Mutating a nanobody against an archaeal DUF5678 protein

A tryptophan on a beta strand is the most distinctive residue of this site, a broad ring in the company of aliphatic side chains, tyrosines and charged groups. It belongs to the target, a DUF5678 domain-containing protein from a Thermoprotei archaeon. Every structure and outcome here is computed, not measured.

The target: MSGVEVVELVKPGELDRVPPGKWAAIKDGKVVAWANSLEELRRVMEKKGYKRDEYYVIKVPSHNLLVV

The starting nanobody: QVQLVESGGGSVQAGGSLRLSCAASGSLSSFLTKAWFRQAPGKGREGVAVIGDGTYYADAVKGRFTISQDNAKNTLYLQMNSLKPEDTAMYYCAASNALGGPSLPGRLQLYSYWGQGTQVTVSS

Predicted structure:
Amino acid sequence: MSGVEVVELVKPGELDRVPPGKWAAIKDGKVVAWANSLEELRRVMEKKGYKRDEYYVIKVPSHNLLVV
Amino acid sequence: QVQLVESGGGSVQAGGSLRLSCAASGSLSSFLTKAWFRQAPGKGREGVAVIGDGTYYADAVKGRFTISQDNAKNTLYLQMNSLKPEDTAMYYCAASNALGGPSLPGRLQLYSYWGQGTQVTVSS
Repeated sequence: MSGVEVVELVKPGELDRVPPGKWAAIKDGKVVAWANSLEELRRVMEKKGYKRDEYYVIKVPSHNLLVV
Repeated sequence: QVQLVESGGGSVQAGGSLRLSCAASGSLSSFLTKAWFRQAPGKGREGVAVIGDGTYYADAVKGRFTISQDNAKNTLYLQMNSLKPEDTAMYYCAASNALGGPSLPGRLQLYSYWGQGTQVTVSS
């Protein structure tokens, strides 16, 4: 199955505006919201009118990684 | 670059059991979502079991298959009981740095990391 195409979940540059360590909600390749925890993010998204199956969640890394 | 490697496939009589394993080259716990998919000859790839915001199973395997993760061994498992000939397929381990909602077992787009698969054949 070497032909399976990798699909980008978030468009380039979208995560740049998300503070490090935050949980971010992604819809149609764009960041819609972020919060300090998954639970808080789910509540924010519910208030915005999104169902849980309408978006993805990622956690933005807290620190830059050193490349060894 | 993370690699996923499945093992534990084989041939078994109907009613039998198999346990599939998926070893990860990086930390398995760093992925927010882990899943097993399968593809039967001439069919599309379909979700079988998912660990993410909760645990989810395809209707065809509920009560028979169990997905689990062993952090000490950095391995994802699929325990397959009461196997049927229609379970015959190539089984794939998949992982994502993203978390989706309850309907996601069938959404291939969530998963950026895939193994090469292990064959399961169930004879009558």

Numbering runs sequentially along each chain, not by an antibody scheme. At the start, Leu32 in the binder's CDR1 rests on target Trp23 and Ile58, and Asp53 in CDR2 forms salt bridges with target Arg42 and Arg52. In CDR3, Leu99, Gln109 and Leu110 meet target Leu38, Val7 and Tyr56, respectively. Each design is built from and compared with the best so far, called the reference.

The first design puts tyrosine in place of both Asn97 and Gly100 in CDR3. Asn97 grazes target Val57 and Ile58, and Gly100 grazes Arg42, Tyr55 and Tyr56. My guess from the prediction is that the pair weakens binding. No reliable pose emerges. The rings may need more room than is available, though neither can be blamed alone.

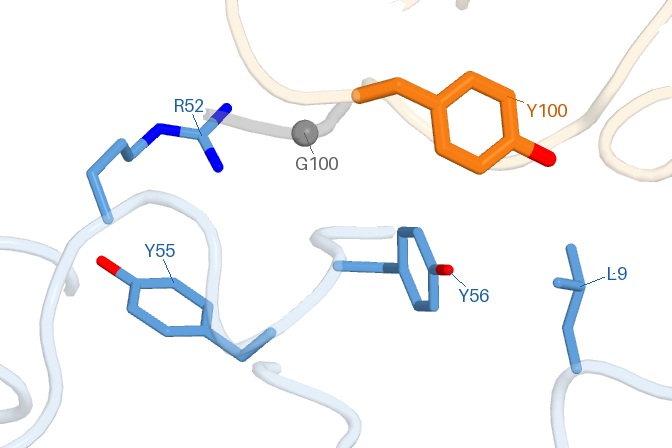
Tyrosine in place of Gly100 near target Arg52, Tyr55 and Tyr56, with the old residue gray, the new orange and the target's blue. These views use one predicted model apiece and draw its polar contacts as dashes; the discussion ignores those that don't recur across predictions.

Next come isoleucine in place of binder Leu99 and serine in place of Gly101. Leu99 leans on target Leu38 and shares a backbone hydrogen bond with Val57, while Gly101 skims target Arg52, Asp53 and Tyr55. The mutations make predicted binding weaker. The pose is uncertain, but branching near the backbone or lost glycine flexibility could disturb the loop.

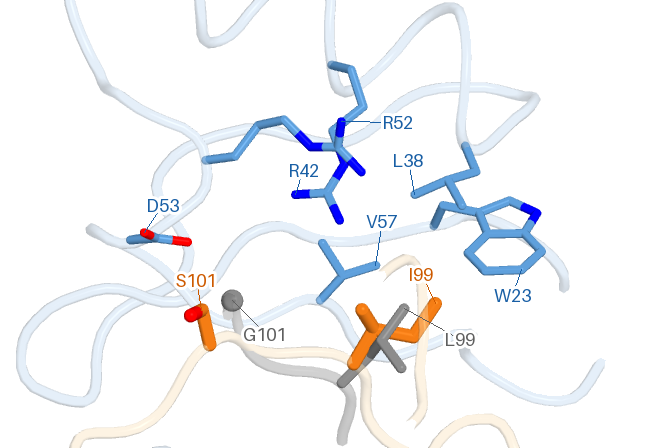
Isoleucine at 99 and serine at 101, with target Leu38, Arg52, Asp53 and Val57.

Phenylalanine goes in place of CDR3's Ala98, which only brushes target Leu9, Tyr56, Val57 and Ile58. This binder is predicted to bind far more avidly, and becomes the reference. The ring settles against target Leu9, Val10 and Ile58, probably filling a hydrophobic hollow that alanine leaves empty. The pose also shifts: binder Leu99 presses on target Val57, Pro102 meets target Asp53, and Ser103 hydrogen bonds to that aspartate.

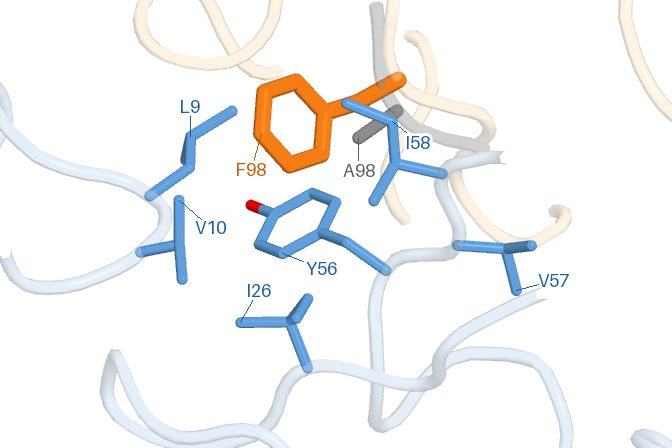
Phenylalanine in place of Ala98, with target Leu9, Val10 and Ile58.

Arginine in place of binder Gln109 changes a residue that now just reaches target Glu5, Leu9 and Tyr56. I expect this to leave binding about unchanged, so glutamine stays. The arginine only skims target Val7 and Leu9, with no salt bridge to Glu5, which suggests a peripheral position.

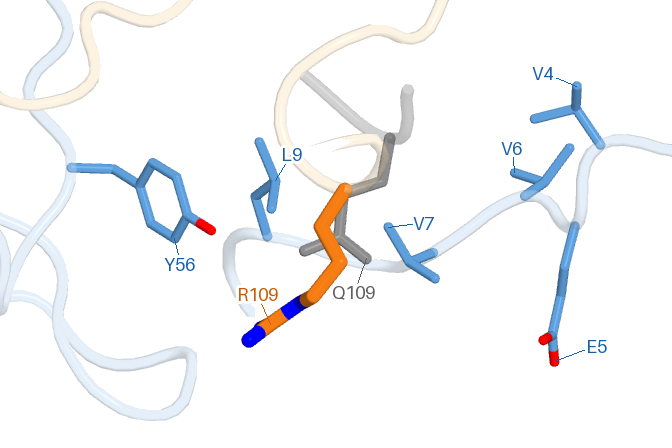
Arginine in place of Gln109, with target Glu5, Val7 and Leu9.

Another design has glutamate in place of the same Gln109, plus methionine in place of Leu99, which lies against target Leu38 and Val57. The pair makes modelled binding essentially no different, and is not kept. Methionine preserves leucine's packing and backbone bond, so it seems a fair substitute. Glutamate meets target Val7 and binder Leu32 gains Val57, while Pro102 and Ser103 stop packing against target Asp53.

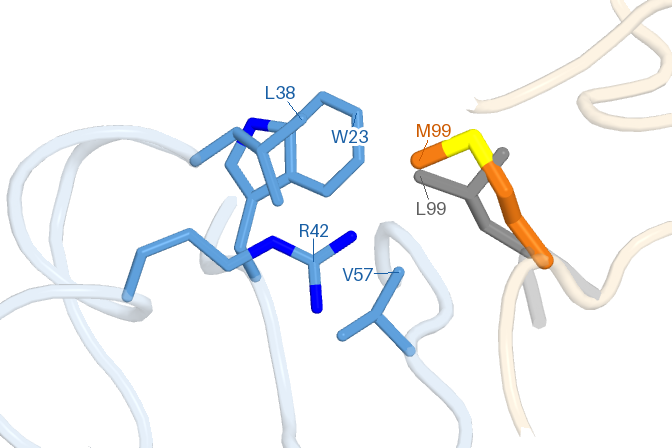
Methionine in place of Leu99, with target Leu38 and Val57.

Serine goes in place of binder Phe98, whose ring sits on target Leu9, Val10 and Ile58. By the prediction, this binder should bind far less avidly than the reference. It cannot be placed with confidence, plausibly because a small polar side chain offers little to that greasy surface.

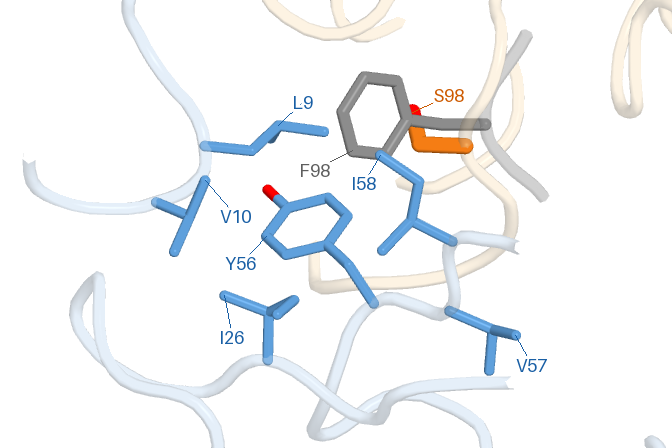
Serine in place of Phe98, with target Leu9, Val10 and Ile58.

Serine in place of binder Leu32 comes with phenylalanine in place of Ser103. The leucine covers target Trp23, and Ser103 hydrogen bonds to target Asp53. My guess from the modelling is that these mutations weaken binding greatly. There is no trustworthy pose to inspect. Uncovering the tryptophan or removing the hydroxyl beside the aspartate could each be responsible.

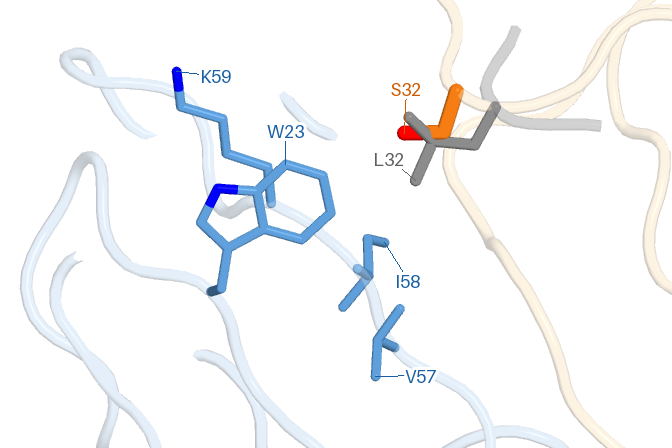
Serine in place of Leu32, with target Trp23 and Ile58.

Leucine goes in place of Asn97, and alanine in place of Pro105, both in CDR3. The asparagine lightly touches target Val57 and Ile58, while the proline has no lasting contact. Together they make predicted binding stronger, and both enter the reference. Leu97 still only grazes the strand, and Ala105 stays clear. Nearby, binder Leu104 gains target Tyr55, and Ser103 trades its hydrogen bond to target Asp53 for one involving backbone. The loop may sit better, through either mutation.

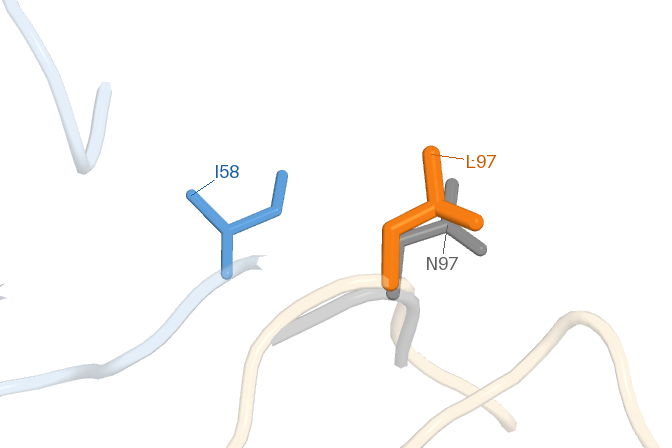
Leucine in place of Asn97, with target Ile58.

Serine in place of binder Asp53 is paired with asparagine in place of Phe98. The aspartate bridges target Arg42 and Arg52, and the ring contacts Leu9, Val10 and Ile58. This binder is expected to bind far less avidly than the reference. No convincing pose is found. It gives up both a complementary charge and a hydrophobic ring, and their costs cannot be separated.

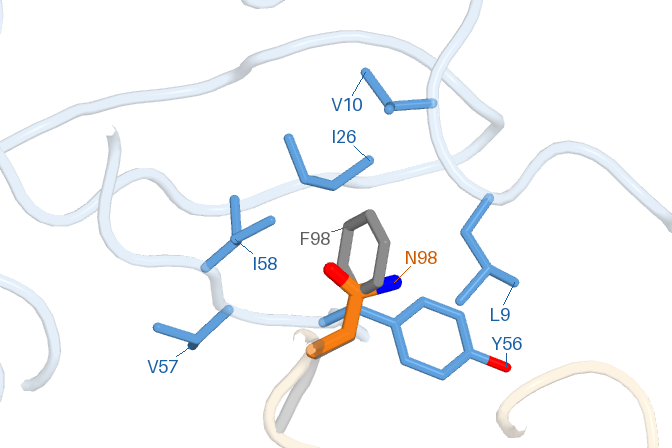
Asparagine in place of Phe98, laid onto the earlier design's pose, with target Leu9, Val10 and Ile58.

Valine in place of binder Phe98 presents a branched aliphatic group to the same target Leu9, Val10 and Ile58. I expect it to weaken binding greatly. The pose shifts, valine lies against target Leu9 and Tyr56, and binder Leu104 loses target Asp53 and Tyr55. Being hydrophobic is apparently not enough here, as the side chain also needs reach.

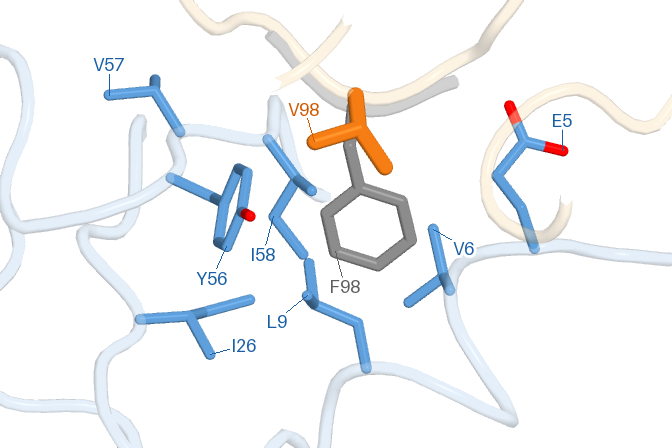
Valine in place of Phe98, with target Leu9, Tyr56 and Ile58.

Serine goes in place of the binder's own Tyr56, in CDR2, and phenylalanine in place of Gly106, in CDR3. Neither old residue touches the target consistently. The mutations make computed binding stronger, and this design becomes the reference. The new residues make no steady contact either. Binder Leu99 actually loses target Leu38, while target Asp53 loses its packing with Pro102 and the backbone bond with Ser103. The contacts do not explain the gain.

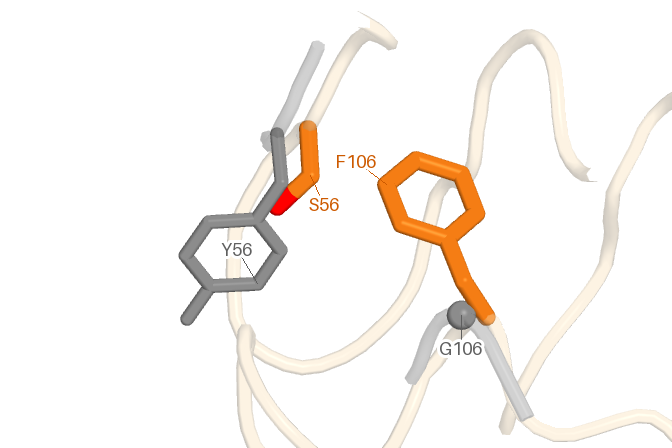
Serine in place of binder Tyr56 and phenylalanine in place of Gly106, with no target residue close enough to draw.

Alanine in place of binder Phe98 comes with serine in place of Pro102. The ring now reaches target Ile26 as well as Leu9, Val10 and Ile58, and the proline skims target Asp53. This binder is predicted to bind far less avidly than the reference. Alanine merely brushes target Leu9, Val57 and Ile58, serine skims as proline did, and binder Leu104 picks up target Glu54. Given the earlier single mutations, the missing ring is the likely cause.

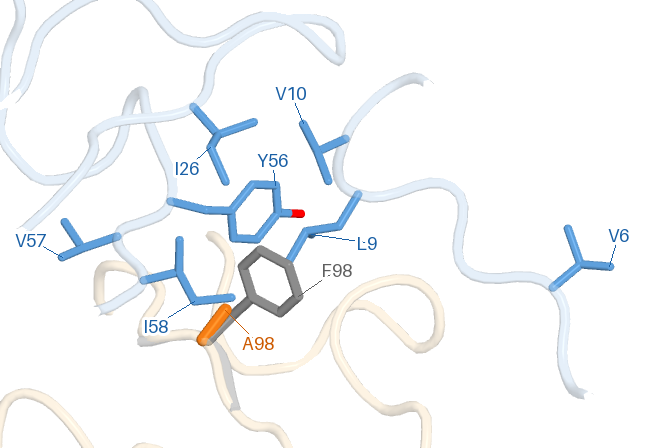
Alanine in place of Phe98, with target Leu9, Val10, Ile26 and Ile58.

From those same contacts, the next design puts methionine in place of Phe98 and arginine in place of Pro102. My guess from the prediction is that this weakens binding. Methionine reaches all the ring's partners plus target Tyr56, while arginine only grazes target Asp53. A long, flexible chain may partly stand in for the ring, which would fit a milder loss than with alanine, though arginine may contribute too.

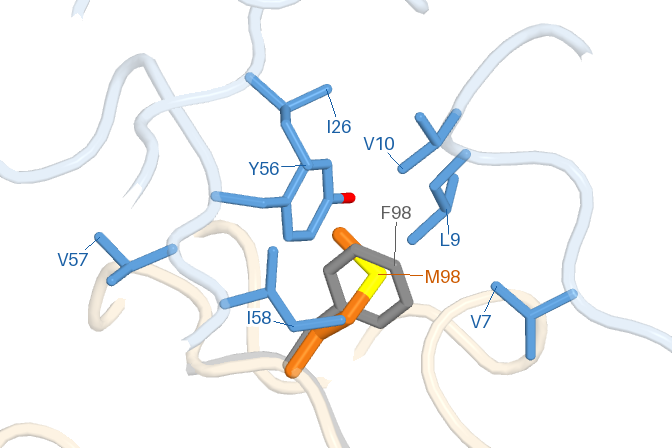
Methionine in place of Phe98, with target Leu9, Val10, Ile26, Tyr56 and Ile58.

Isoleucine goes in place of binder Leu104, and tryptophan in place of Leu110. Both leucines rest on target Tyr56, and Leu104 also covers target Asp53 and Tyr55. The pair makes predicted binding weaker. Tryptophan adds target Leu9, but isoleucine keeps only Tyr56, and binder Ser103 stops packing against target Asp53. A looser fit along that target loop may outweigh the added contact.

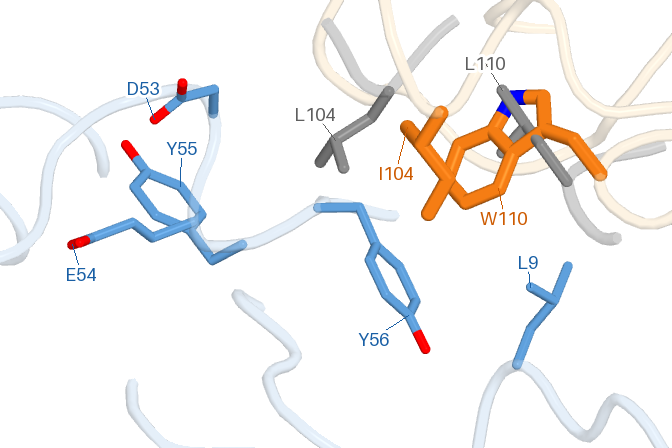
Isoleucine at 104 and tryptophan at 110, with target Leu9, Asp53, Tyr55 and Tyr56.

Asparagine in place of binder Leu32 accompanies isoleucine in place of binder Asp53. The leucine lies on target Trp23 and Ile58, and the aspartate pairs with Arg42 and Arg52. By the prediction, this binder should bind far less avidly than the reference. Asparagine hardly reaches Ile58, and isoleucine only brushes Arg42. Binder Leu99 gains target Trp23, apparently too little to offset the lost packing and salt bridges.

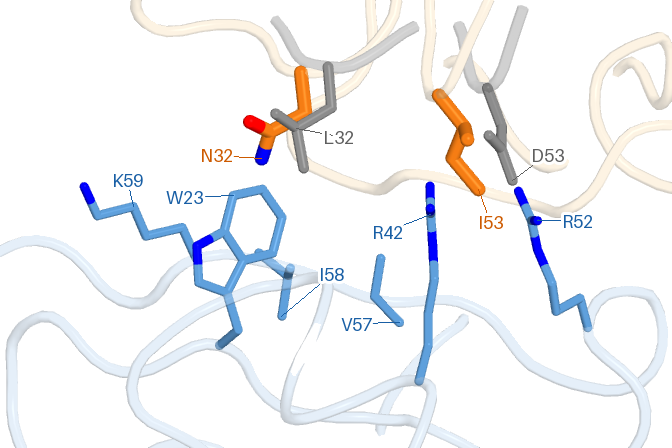
Asparagine at 32 and isoleucine at 53, with target Trp23, Arg42, Arg52 and Ile58.

Leucine goes in place of Tyr113, a CDR3 residue without steady target contact. I expect it to leave binding much the same, and the reference stands. Leucine also stays off the target, so the interface probably has little use for either side chain.

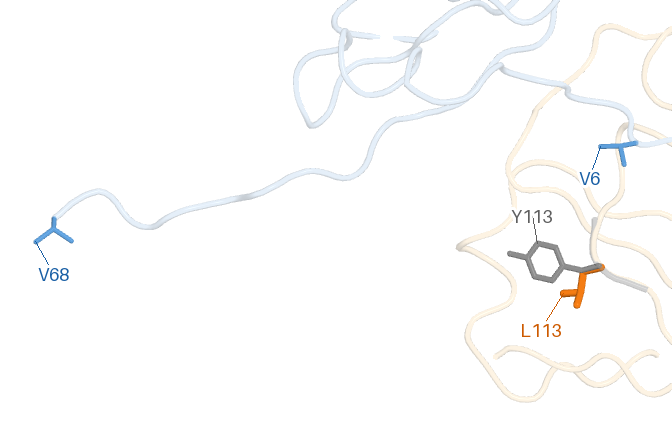
Leucine in place of Tyr113, with target Val6 and Val68.

Arginine in place of binder Leu97 comes with isoleucine in place of Leu99. Leu97 grazes target Val57 and Ile58, while Leu99 holds Val57 by both packing and its backbone bond. These mutations make modelled binding weaker. Arginine grazes the same residues, isoleucine keeps the bond but loses the packing, and binder Phe98 loses target Ile26. Both designs with Ile99 fare worse, hinting at a poor shape, but neither tests it alone.

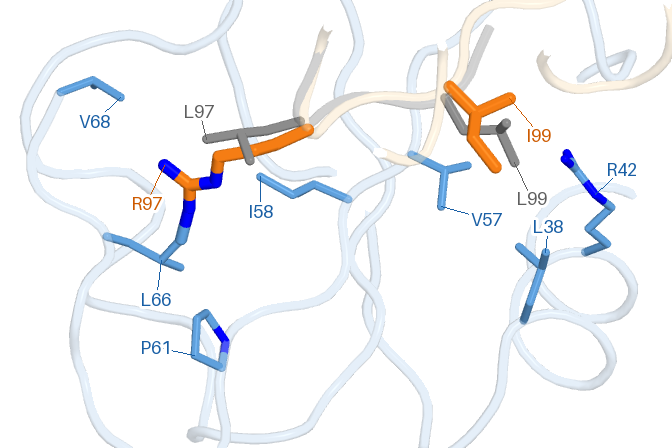
Arginine at 97 and isoleucine at 99, with target Leu38, Val57 and Ile58.

Valine goes in place of binder Gly101, which lightly touches target Arg52 and Asp53. This binder is expected to bind about as avidly as the reference, so glycine stays. Valine nestles against both residues, but binder Ser103 loses its packing against target Asp53, and Leu104 loses Tyr55. The gains and losses seem to cancel.

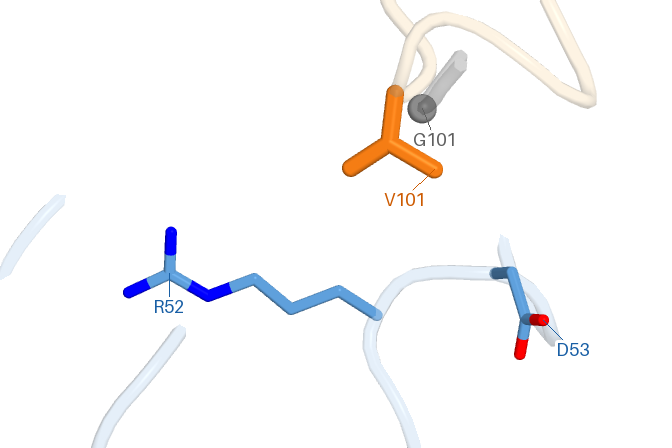
Valine in place of Gly101, with target Arg52 and Asp53.

The best design overall carries Ser56, Leu97, Phe98, Ala105 and Phe106. It is predicted to bind far better than the start, with moderate confidence in the modelled interface.

Its sequence: QVQLVESGGGSVQAGGSLRLSCAASGSLSSFLTKAWFRQAPGKGREGVAVIGDGTSYADAVKGRFTISQDNAKNTLYLQMNSLKPEDTAMYYCAASLFLGGPSLAFRLQLYSYWGQGTQVTVSS

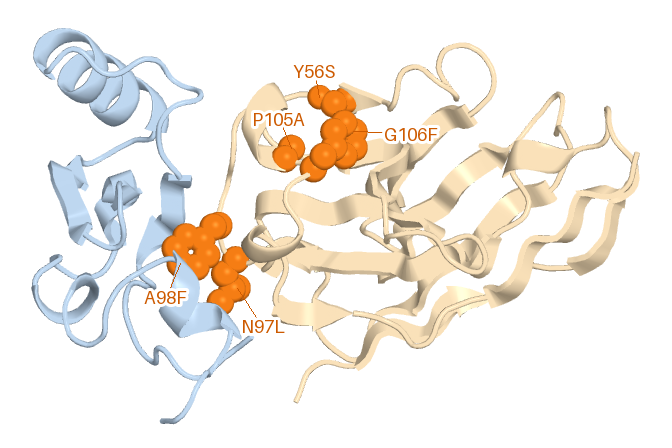
The final complex, with the target pale blue, the binder pale orange and side chains that differ from the start as orange spheres.

Above all, the predictions favor a large hydrophobic side chain at binder position 98, facing target Leu9, Val10, Ile26 and Ile58. Phenylalanine is the best tried, the design with methionine falls short, and those with small or polar residues fall far behind. Beside it, leucine or methionine at 99 supports packing and a backbone bond with target Val57.

Around that core, they favor binder Leu32 on target Trp23, an acidic residue at binder 53 facing Arg42 and Arg52, a small hydrogen-bonding residue at 103 beside target Asp53, and leucines at 104 and 110 against target Tyr56. These preferences are less certain because they rest on paired mutations. The same holds for keeping Leu97 with Ala105 and Ser56 with Phe106, pairs that help with little or no direct contact.

Binder positions 101, 109 and 113 tolerate some change. What the predictions discourage is shrinking residue 98, making residue 32 polar, removing the charge at 53, or assuming that isoleucine can stand in for leucine at 99 or 104.